The target is large ribosomal subunit protein uL6 from Myxococcia.

Target sequence: MSRIGKQPIEIPEKVKVLIQGHRIKVEGPKGQLERELHSAVTVTQENAQLLVTRQDDTNESKSIHGLSRTLVSNMVHGVTHGFVRELAITGVGYRAEAKDREIHLALGFSHPVVFKLPDEVTAHTDAAKTSIKLESINKEILGETAAKIRSFRPPEPYRGKGIRYSDEVIKRKEGKSAGK

Starting minibinder: DLFNFTGKESEDLQFKIVRIYRAIIFYYSKKGDKENAMKYMKILYEKYAPKLIDEQLKEAVEHRYEEMKEYYENQ

Structure prediction before any mutation:
Amino acid sequence: MSRIGKQPIEIPEKVKVLIQGHRIKVEGPKGQLERELHSAVTVTQENAQLLVTRQDDTNESKSIHGLSRTLVSNMVHGVTHGFVRELAITGVGYRAEAKDREIHLALGFSHPVVFKLPDEVTAHTDAAKTSIKLESINKEILGETAAKIRSFRPPEPYRGKGIRYSDEVIKRKEGKSAGK
Amino acid sequence: DLFNFTGKESEDLQFKIVRIYRAIIFYYSKKGDKENAMKYMKILYEKYAPKLIDEQLKEAVEHRYEEMKEYYENQ
């Protein structure tokens, strides 16, 4: 009954899928992912498609069904193309530099912030050190990583200083007159 | 009390709670509602920050509290 959960997931030619009960493993050009799915859903492969089905029509099962289909779809896309998230840094003296498996951030604290990247995520910083490009085949870990880095200095409401997602719209004026 | 758990699940829950409070604080800050912005910032600082497992997040929350307190005291 969930339209998202009933849509087949196309399996690209270079992607292989192994299903063992509620465990699914997806292998593609960029790597492999695996996950244990909720017991309320079943994943089956028919030709070049994956189908996610649910046990019953309860609202809880419909929600789990839609989520599970999205998770599987993200696994297929991730091992095929990967995911990218870009962060932008605004503020005088604020900067970020990717070194080894860490991101070193100057954010106006009395000491630098050092963030250790999860193994699944790679990071690149630009020459100006005002942007961070994060990449991963795992969409969930990528999103969590981006959110955690942003959390060290989220944008302030008036000038937008801090770390934001590059596609995030910062409201520019409502606090202008409230300065003092 | 969600903040009495340990491990990764506890950190994930703590982070979500911090993000909710930060959204509330941001909302009141944009409205110019200093009293409510500081009220919720103080709750985040006093009730939740001491229990945070993630030390970098804890430091960020503590630093923001001091910045906001100083900003509003100097108006």

All structures and outcomes here are model predictions, and none has been checked by experiment.

## Step 1: Positions 15, 64 and 67

What would you expect if F15->H/R64->L/E67->R were applied to the starting binder? Expect weaker binding, likely. The model cannot place this variant with confidence. In the starting design, our baseline, F15 in helix 1 rests against target A147, K148 and S151. In helix 3, R64 hydrogen-bonds to the backbone of target P154, and E67 forms a salt bridge with target R153. Reversing that charge plausibly turns attraction into repulsion. (Throughout, residues numbered above 100 are the target's.)

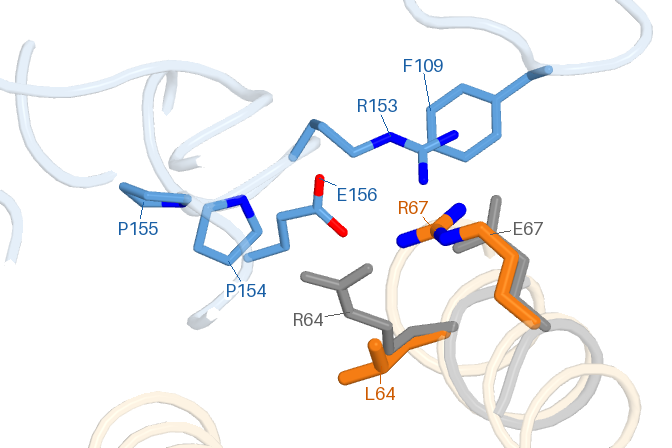
R64->L/E67->R laid onto the earlier pose near target R153 and P154, with old side chains gray, new ones orange and target residues blue. Only one of the repeated predictions is pictured each time, with dashes for its possible hydrogen bonds; the discussion ignores those that don't recur across predictions.

## Step 2: Positions 26, 29 and 54

Does the F26->Y/S29->A/D54->H variant lose affinity for the target? No, it is predicted to gain a great deal, and it becomes the baseline. Y26 and A29 in helix 1 both stay against target P157. Loop residue 54 gives up a salt bridge with K148 and, as histidine, lies against F152. Binder D12 takes over the bridge, while F15 reaches F152 and R19 reaches A147. Better burial of the target's F152 ring may explain the gain, though no single change can be credited.

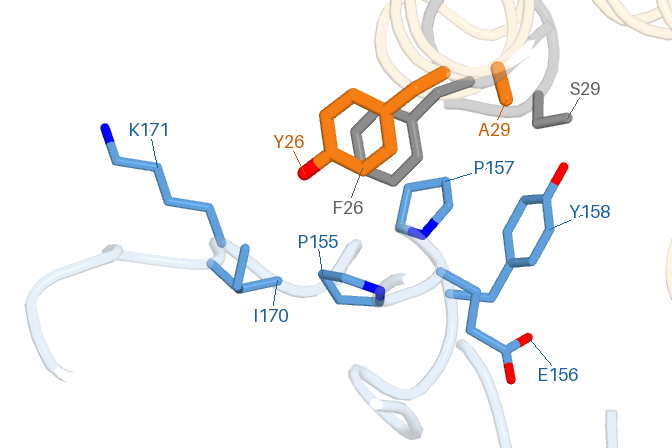
F26->Y/S29->A beside target E156, P157 and Y158.

## Step 3: Positions 8, 15 and 29

Does K8->L/F15->M/A29->Y hurt binding? Yes, it is predicted to hurt badly, and no reliable pose emerges. Loop residue K8 has no lasting contact to lose. Methionine removes the flat ring that F15 lays against target K148, S151 and F152, and tyrosine may be too bulky where A29 meets P157.

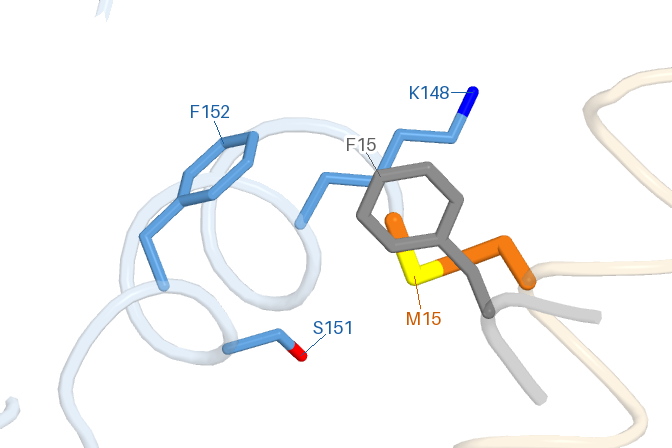
F15->M beside target K148, S151 and F152.

## Step 4: Positions 12, 15 and 56

Is D12->Y/F15->D/Q56->Y positive, negative or null for affinity? Strongly negative, the model predicts, with no trustworthy placement of the binder. The changes remove D12's salt bridge to target K148, put a charge where F15 meets F152, and replace the helix 3 glutamine that hydrogen-bonds to the V114 backbone. Any of these could be costly.

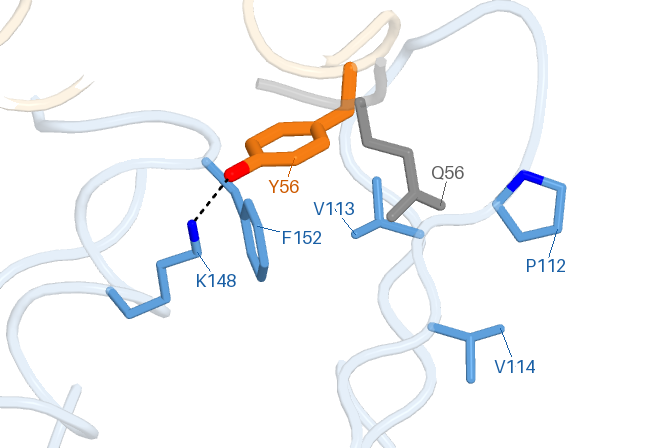
Q56->Y beside target V113, V114 and F152.

## Step 5: Positions 15, 16 and 22

Does the binder do worse than the baseline after F15->W/K16->A/R22->K? Yes, it is predicted to bind worse. W15 touches the same target residues as F15, and K22 keeps arginine's hydrogen bond to the S151 backbone and its contact with P154. A16 loses only a glancing touch on E144. Such similar contacts do not explain the decline.

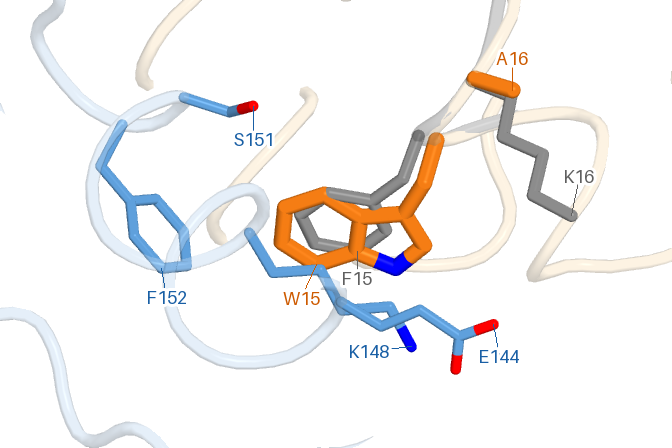
F15->W/K16->A beside target E144, K148, S151 and F152.

## Step 6: Positions 26, 54 and 65

What should happen with Y26->E/H54->E/Y65->F? Expect weaker binding. E26 loses tyrosine's hold on target P157 and only skims R150, P154 and P155. E54 leaves F152, and binder Y72 loses a hydrogen bond to Y158. Position 65 stays out of contact. Glutamate is probably a poor substitute for rings that cover nonpolar surface.

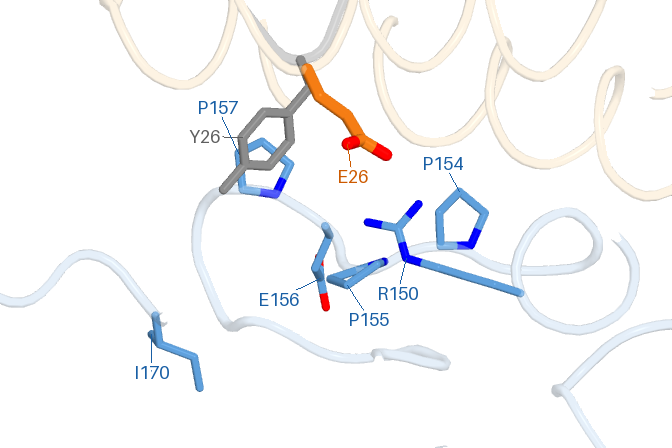
Y26->E beside target P154, P155 and P157.

## Step 7: Positions 8, 22 and 59

Does K8->E/R22->Q/E59->Q cost affinity? No, affinity is predicted to rise, and this variant becomes the baseline. Q22 keeps the hydrogen bond to the backbone of target S151 and the P154 contact, and now also nestles against S151. R19 gains contact with S151 as F15 loses it. In helix 3, Q59 rests on F109 and hydrogen-bonds to the H111 backbone, where E59 had no lasting partner. E8 stays clear of the target, so the two glutamines are the likelier contributors.

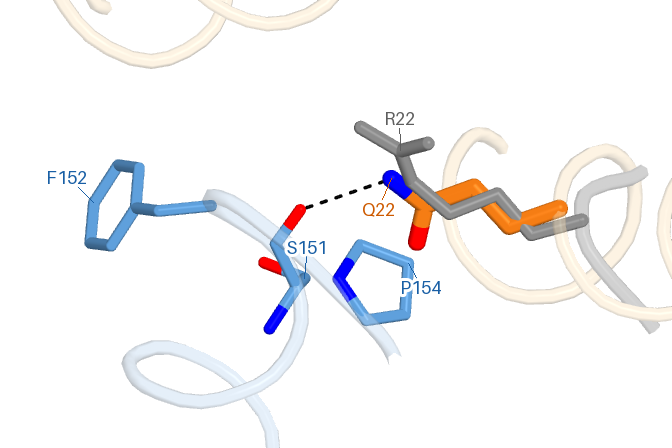
R22->Q beside target S151, F152 and P154.

## Step 8: Positions 15, 57 and 64

Does F15->Y/L57->I/R64->I harm binding? Yes, severely in the prediction, which leaves the pose uncertain. F15 and L57 both lie against target F152, so an added hydroxyl or a differently branched side chain could disturb a close fit. Removing R64's positive charge from beside R153 brings no net rescue.

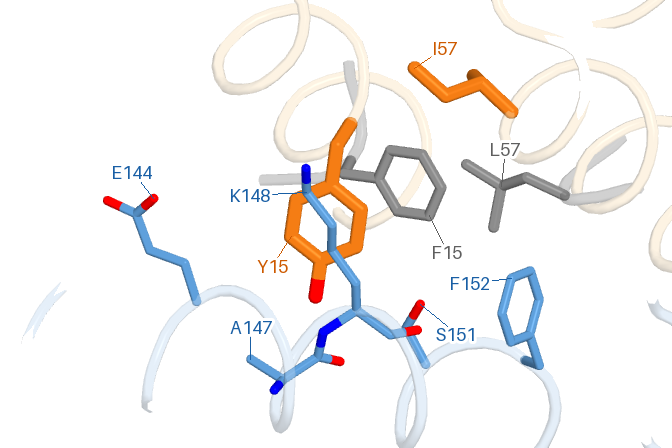
F15->Y/L57->I beside target K148, S151 and F152.

## Step 9: Positions 19, 64 and 72

How would you rate R19->N/R64->Q/Y72->D for affinity? Negative, most likely. The short N19 loses arginine's salt bridge to target E144 and only brushes A147 and S151. D72 loses both ring contact and a hydrogen bond with Y158, and Q64 sits free of the target. Binder K16 picks up E144 and Y26 reaches P155, but apparently these do not compensate.

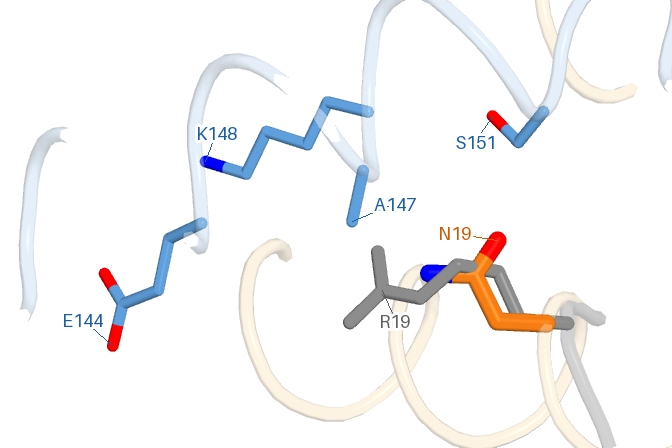
R19->N beside target E144, A147 and S151.

## Step 10: Positions 22, 56 and 67

Is the binder worse than the baseline after Q22->T/Q56->L/E67->D? Yes, its predicted binding is weaker. T22 still touches target P154 and L56 lies against V113 and F152, but both glutamines' hydrogen bonds to the target backbone are gone. D67 keeps the R153 salt bridge. The pose shifts, with R64 now bonding to the S151 backbone and R19 losing E144, which suggests the glutamines help position the binder.

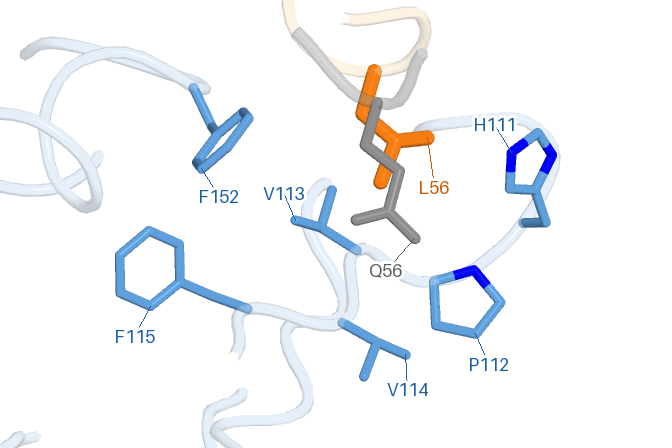
Q56->L beside target V113, V114 and F152.

## Step 11: Positions 12, 19 and 57

What would you expect from D12->E/R19->K/L57->K? Expect much weaker binding, with no dependable pose. The first two changes keep their charges but alter their reach toward target K148 and E144. The third puts a charge where leucine covers F152, which may be the most disruptive.

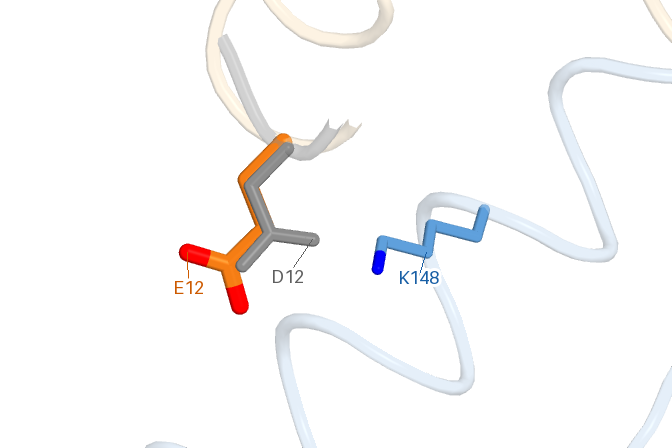
D12->E laid onto the earlier pose beside target K148.

## Step 12: Positions 12, 30 and 72

Does the D12->E/K30->Q/Y72->T variant lose affinity? Yes, a loss is predicted. E12 keeps the salt bridge to target K148 but also approaches the negative E144. Q30 in helix 1 only grazes P157 and K171 to K173, while T72 lets go of Y158. Losing the tyrosine contact is a plausible cause, as in step 9.

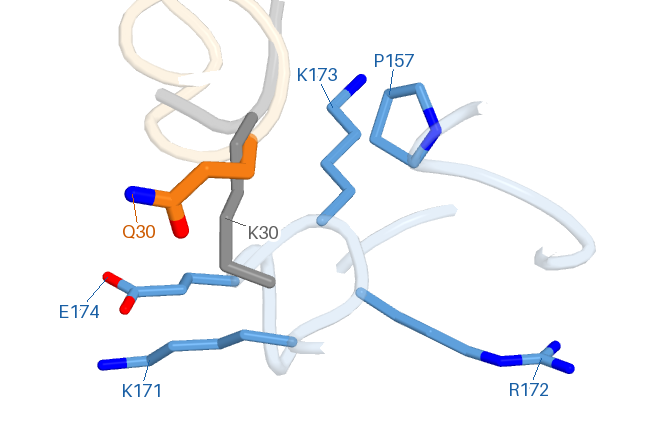
K30->Q beside target P157, K171, R172 and K173.

## Step 13: Positions 26, 56 and 71

Does Y26->L/Q56->W/Y71->I hurt binding? Yes, the predicted harm is large, and the model finds no convincing pose. The binder loses the rings that meet target E156 and P157 (Y26) and Y158 (Y71). Tryptophan may also crowd V113 and V114, where the slimmer Q56 fits.

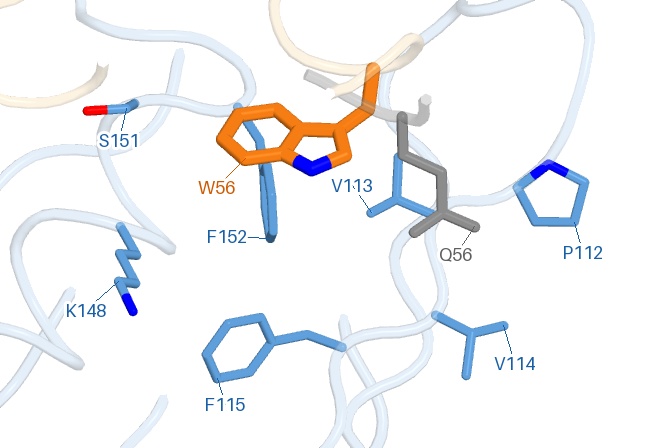
Q56->W beside target V113, V114 and F152.

## Step 14: Positions 22, 57 and 64

Is Q22->M/L57->Q/R64->Q positive, negative or null? Very negative, by prediction. M22 cannot make glutamine's side-chain hydrogen bond to target S151 and hardly reaches P154. Q57 only brushes F152, as Q64 does R153, though Y26 gains P154 and P155. Putting a greasy group at a polar site and a polar group at a greasy one probably mismatches both.

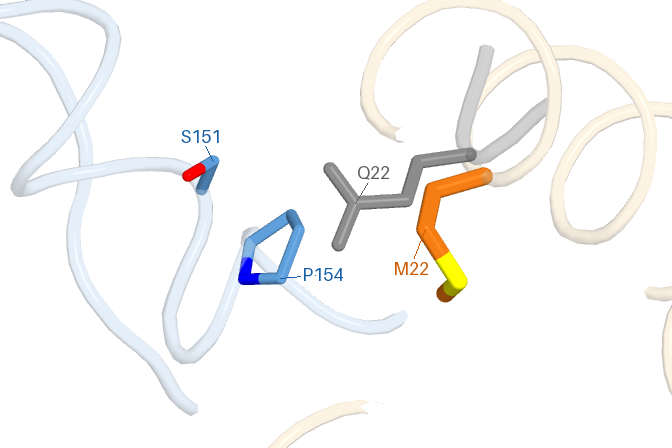
Q22->M beside target S151 and P154.

## Step 15: Positions 12, 15 and 22

Does the binder fall below the baseline with D12->Q/F15->Y/Q22->E? Yes, its computed binding is far worse. Q12 reduces the salt bridge with target K148 to a hydrogen bond. Y15 keeps K148 and F152 and adds S151. E22 retains P154 but loses the bond to the S151 backbone, presumably because glutamate cannot donate to a carbonyl.

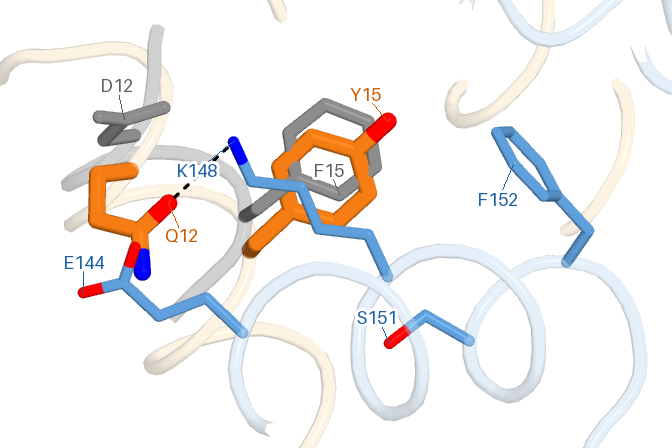
F15->Y/D12->Q beside target E144, K148, S151 and F152.

## Step 16: Positions 30, 56 and 63

What would you expect with K30->E/Q56->N/H63->I? Expect roughly unchanged binding, so the baseline stays. N56 loses the hydrogen bond to target V114 but touches V113 and F152. I63 keeps histidine's contact with F109 without its hydrogen bond to R153. E30 settles against K173, and A29 regains P157. Either those hydrogen bonds are dispensable or the new contacts offset them.

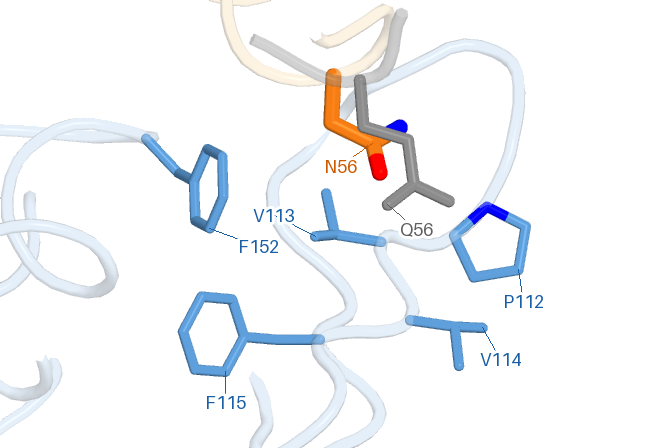
Q56->N beside target V113, V114 and F152.

## Step 17: Positions 12, 26 and 67

Does the D12->Q/Y26->H/E67->M variant give up affinity? Yes, a great deal in the model. Q12 touches target E144 and hydrogen-bonds to K148, while M67 only skims R153, so both salt bridges disappear. The smaller H26 keeps P157 but loses E156. Neutral side chains seem to serve these positive target residues less well than acids do.

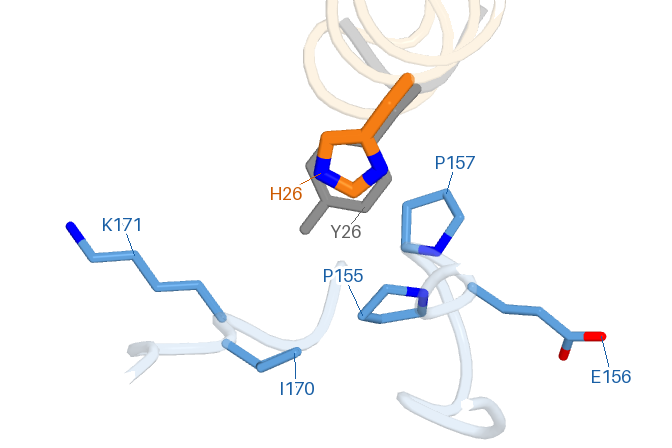
Y26->H beside target E156 and P157.

## Step 18: Positions 26, 71 and 72

Does Y26->H/Y71->F/Y72->M hurt binding? Yes, it is predicted to hurt greatly. H26 again keeps target P157 without E156. F71 still lies against Y158, but M72 scarcely reaches it and loses the hydrogen bond. A29 regains P157, yet thinner aromatic coverage of this target loop probably outweighs that.

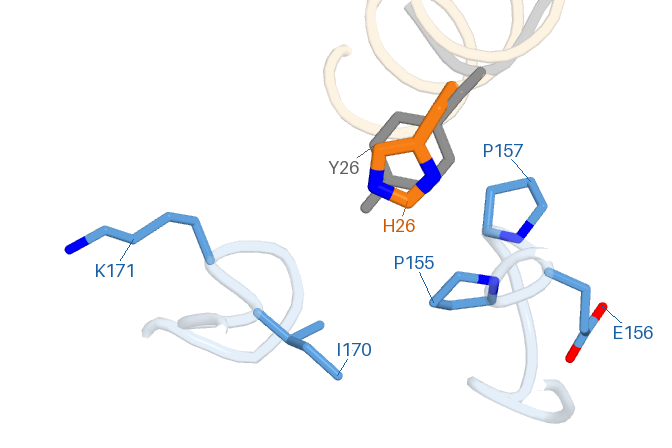
Y26->H beside target E156, P157 and I170.

## What this target wants

The best design comes from step 7 and carries K8->E/R22->Q/F26->Y/S29->A/D54->H/E59->Q. It is predicted to bind far better than the start, with a confidently modelled interface.

Final sequence: DLFNFTGEESEDLQFKIVRIYQAIIYYYAKKGDKENAMKYMKILYEKYAPKLIHEQLKQAVEHRYEEMKEYYENQ

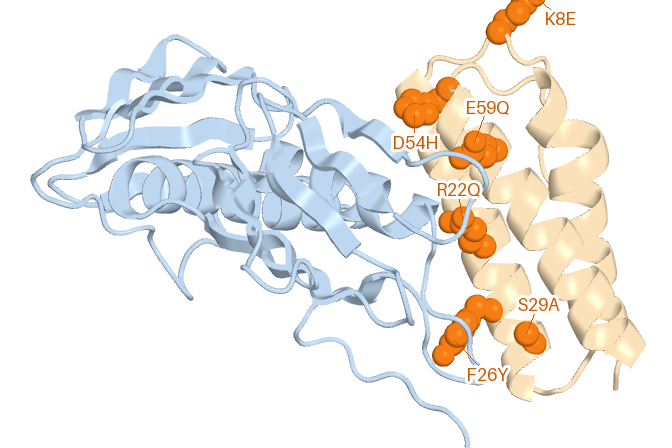
The final complex, with the target pale blue, the binder pale orange and side chains that differ from the start as orange spheres.

Because changes always come in groups, the preference at any one position is an inference. The predictions favor close, uncharged cover for target F152 from binder F15, H54, L57 and A60. They also favor tyrosines along the target's E156 to Y158 loop, with Y26 at P157 and Y71 and Y72 at Y158.

Around these patches, they favor matched charges: binder D12 with target K148, R19 with E144, and E67 with R153. Glutamine suits positions 22 and 59, where it hydrogen-bonds to the backbones of target S151 and H111. Positions 30, 56 and 63 have some latitude, since glutamate, asparagine and isoleucine are tolerated there together.

The predictions argue against charged or polar replacements for L57, large rings at 56, loss of the tyrosines at 26 and 72, and neutralizing the salt bridges. Every variant that replaces F15 fares worse, even with another aromatic ring. So does every variant that replaces R64, so its closeness to the positive R153 is not reason enough to remove it.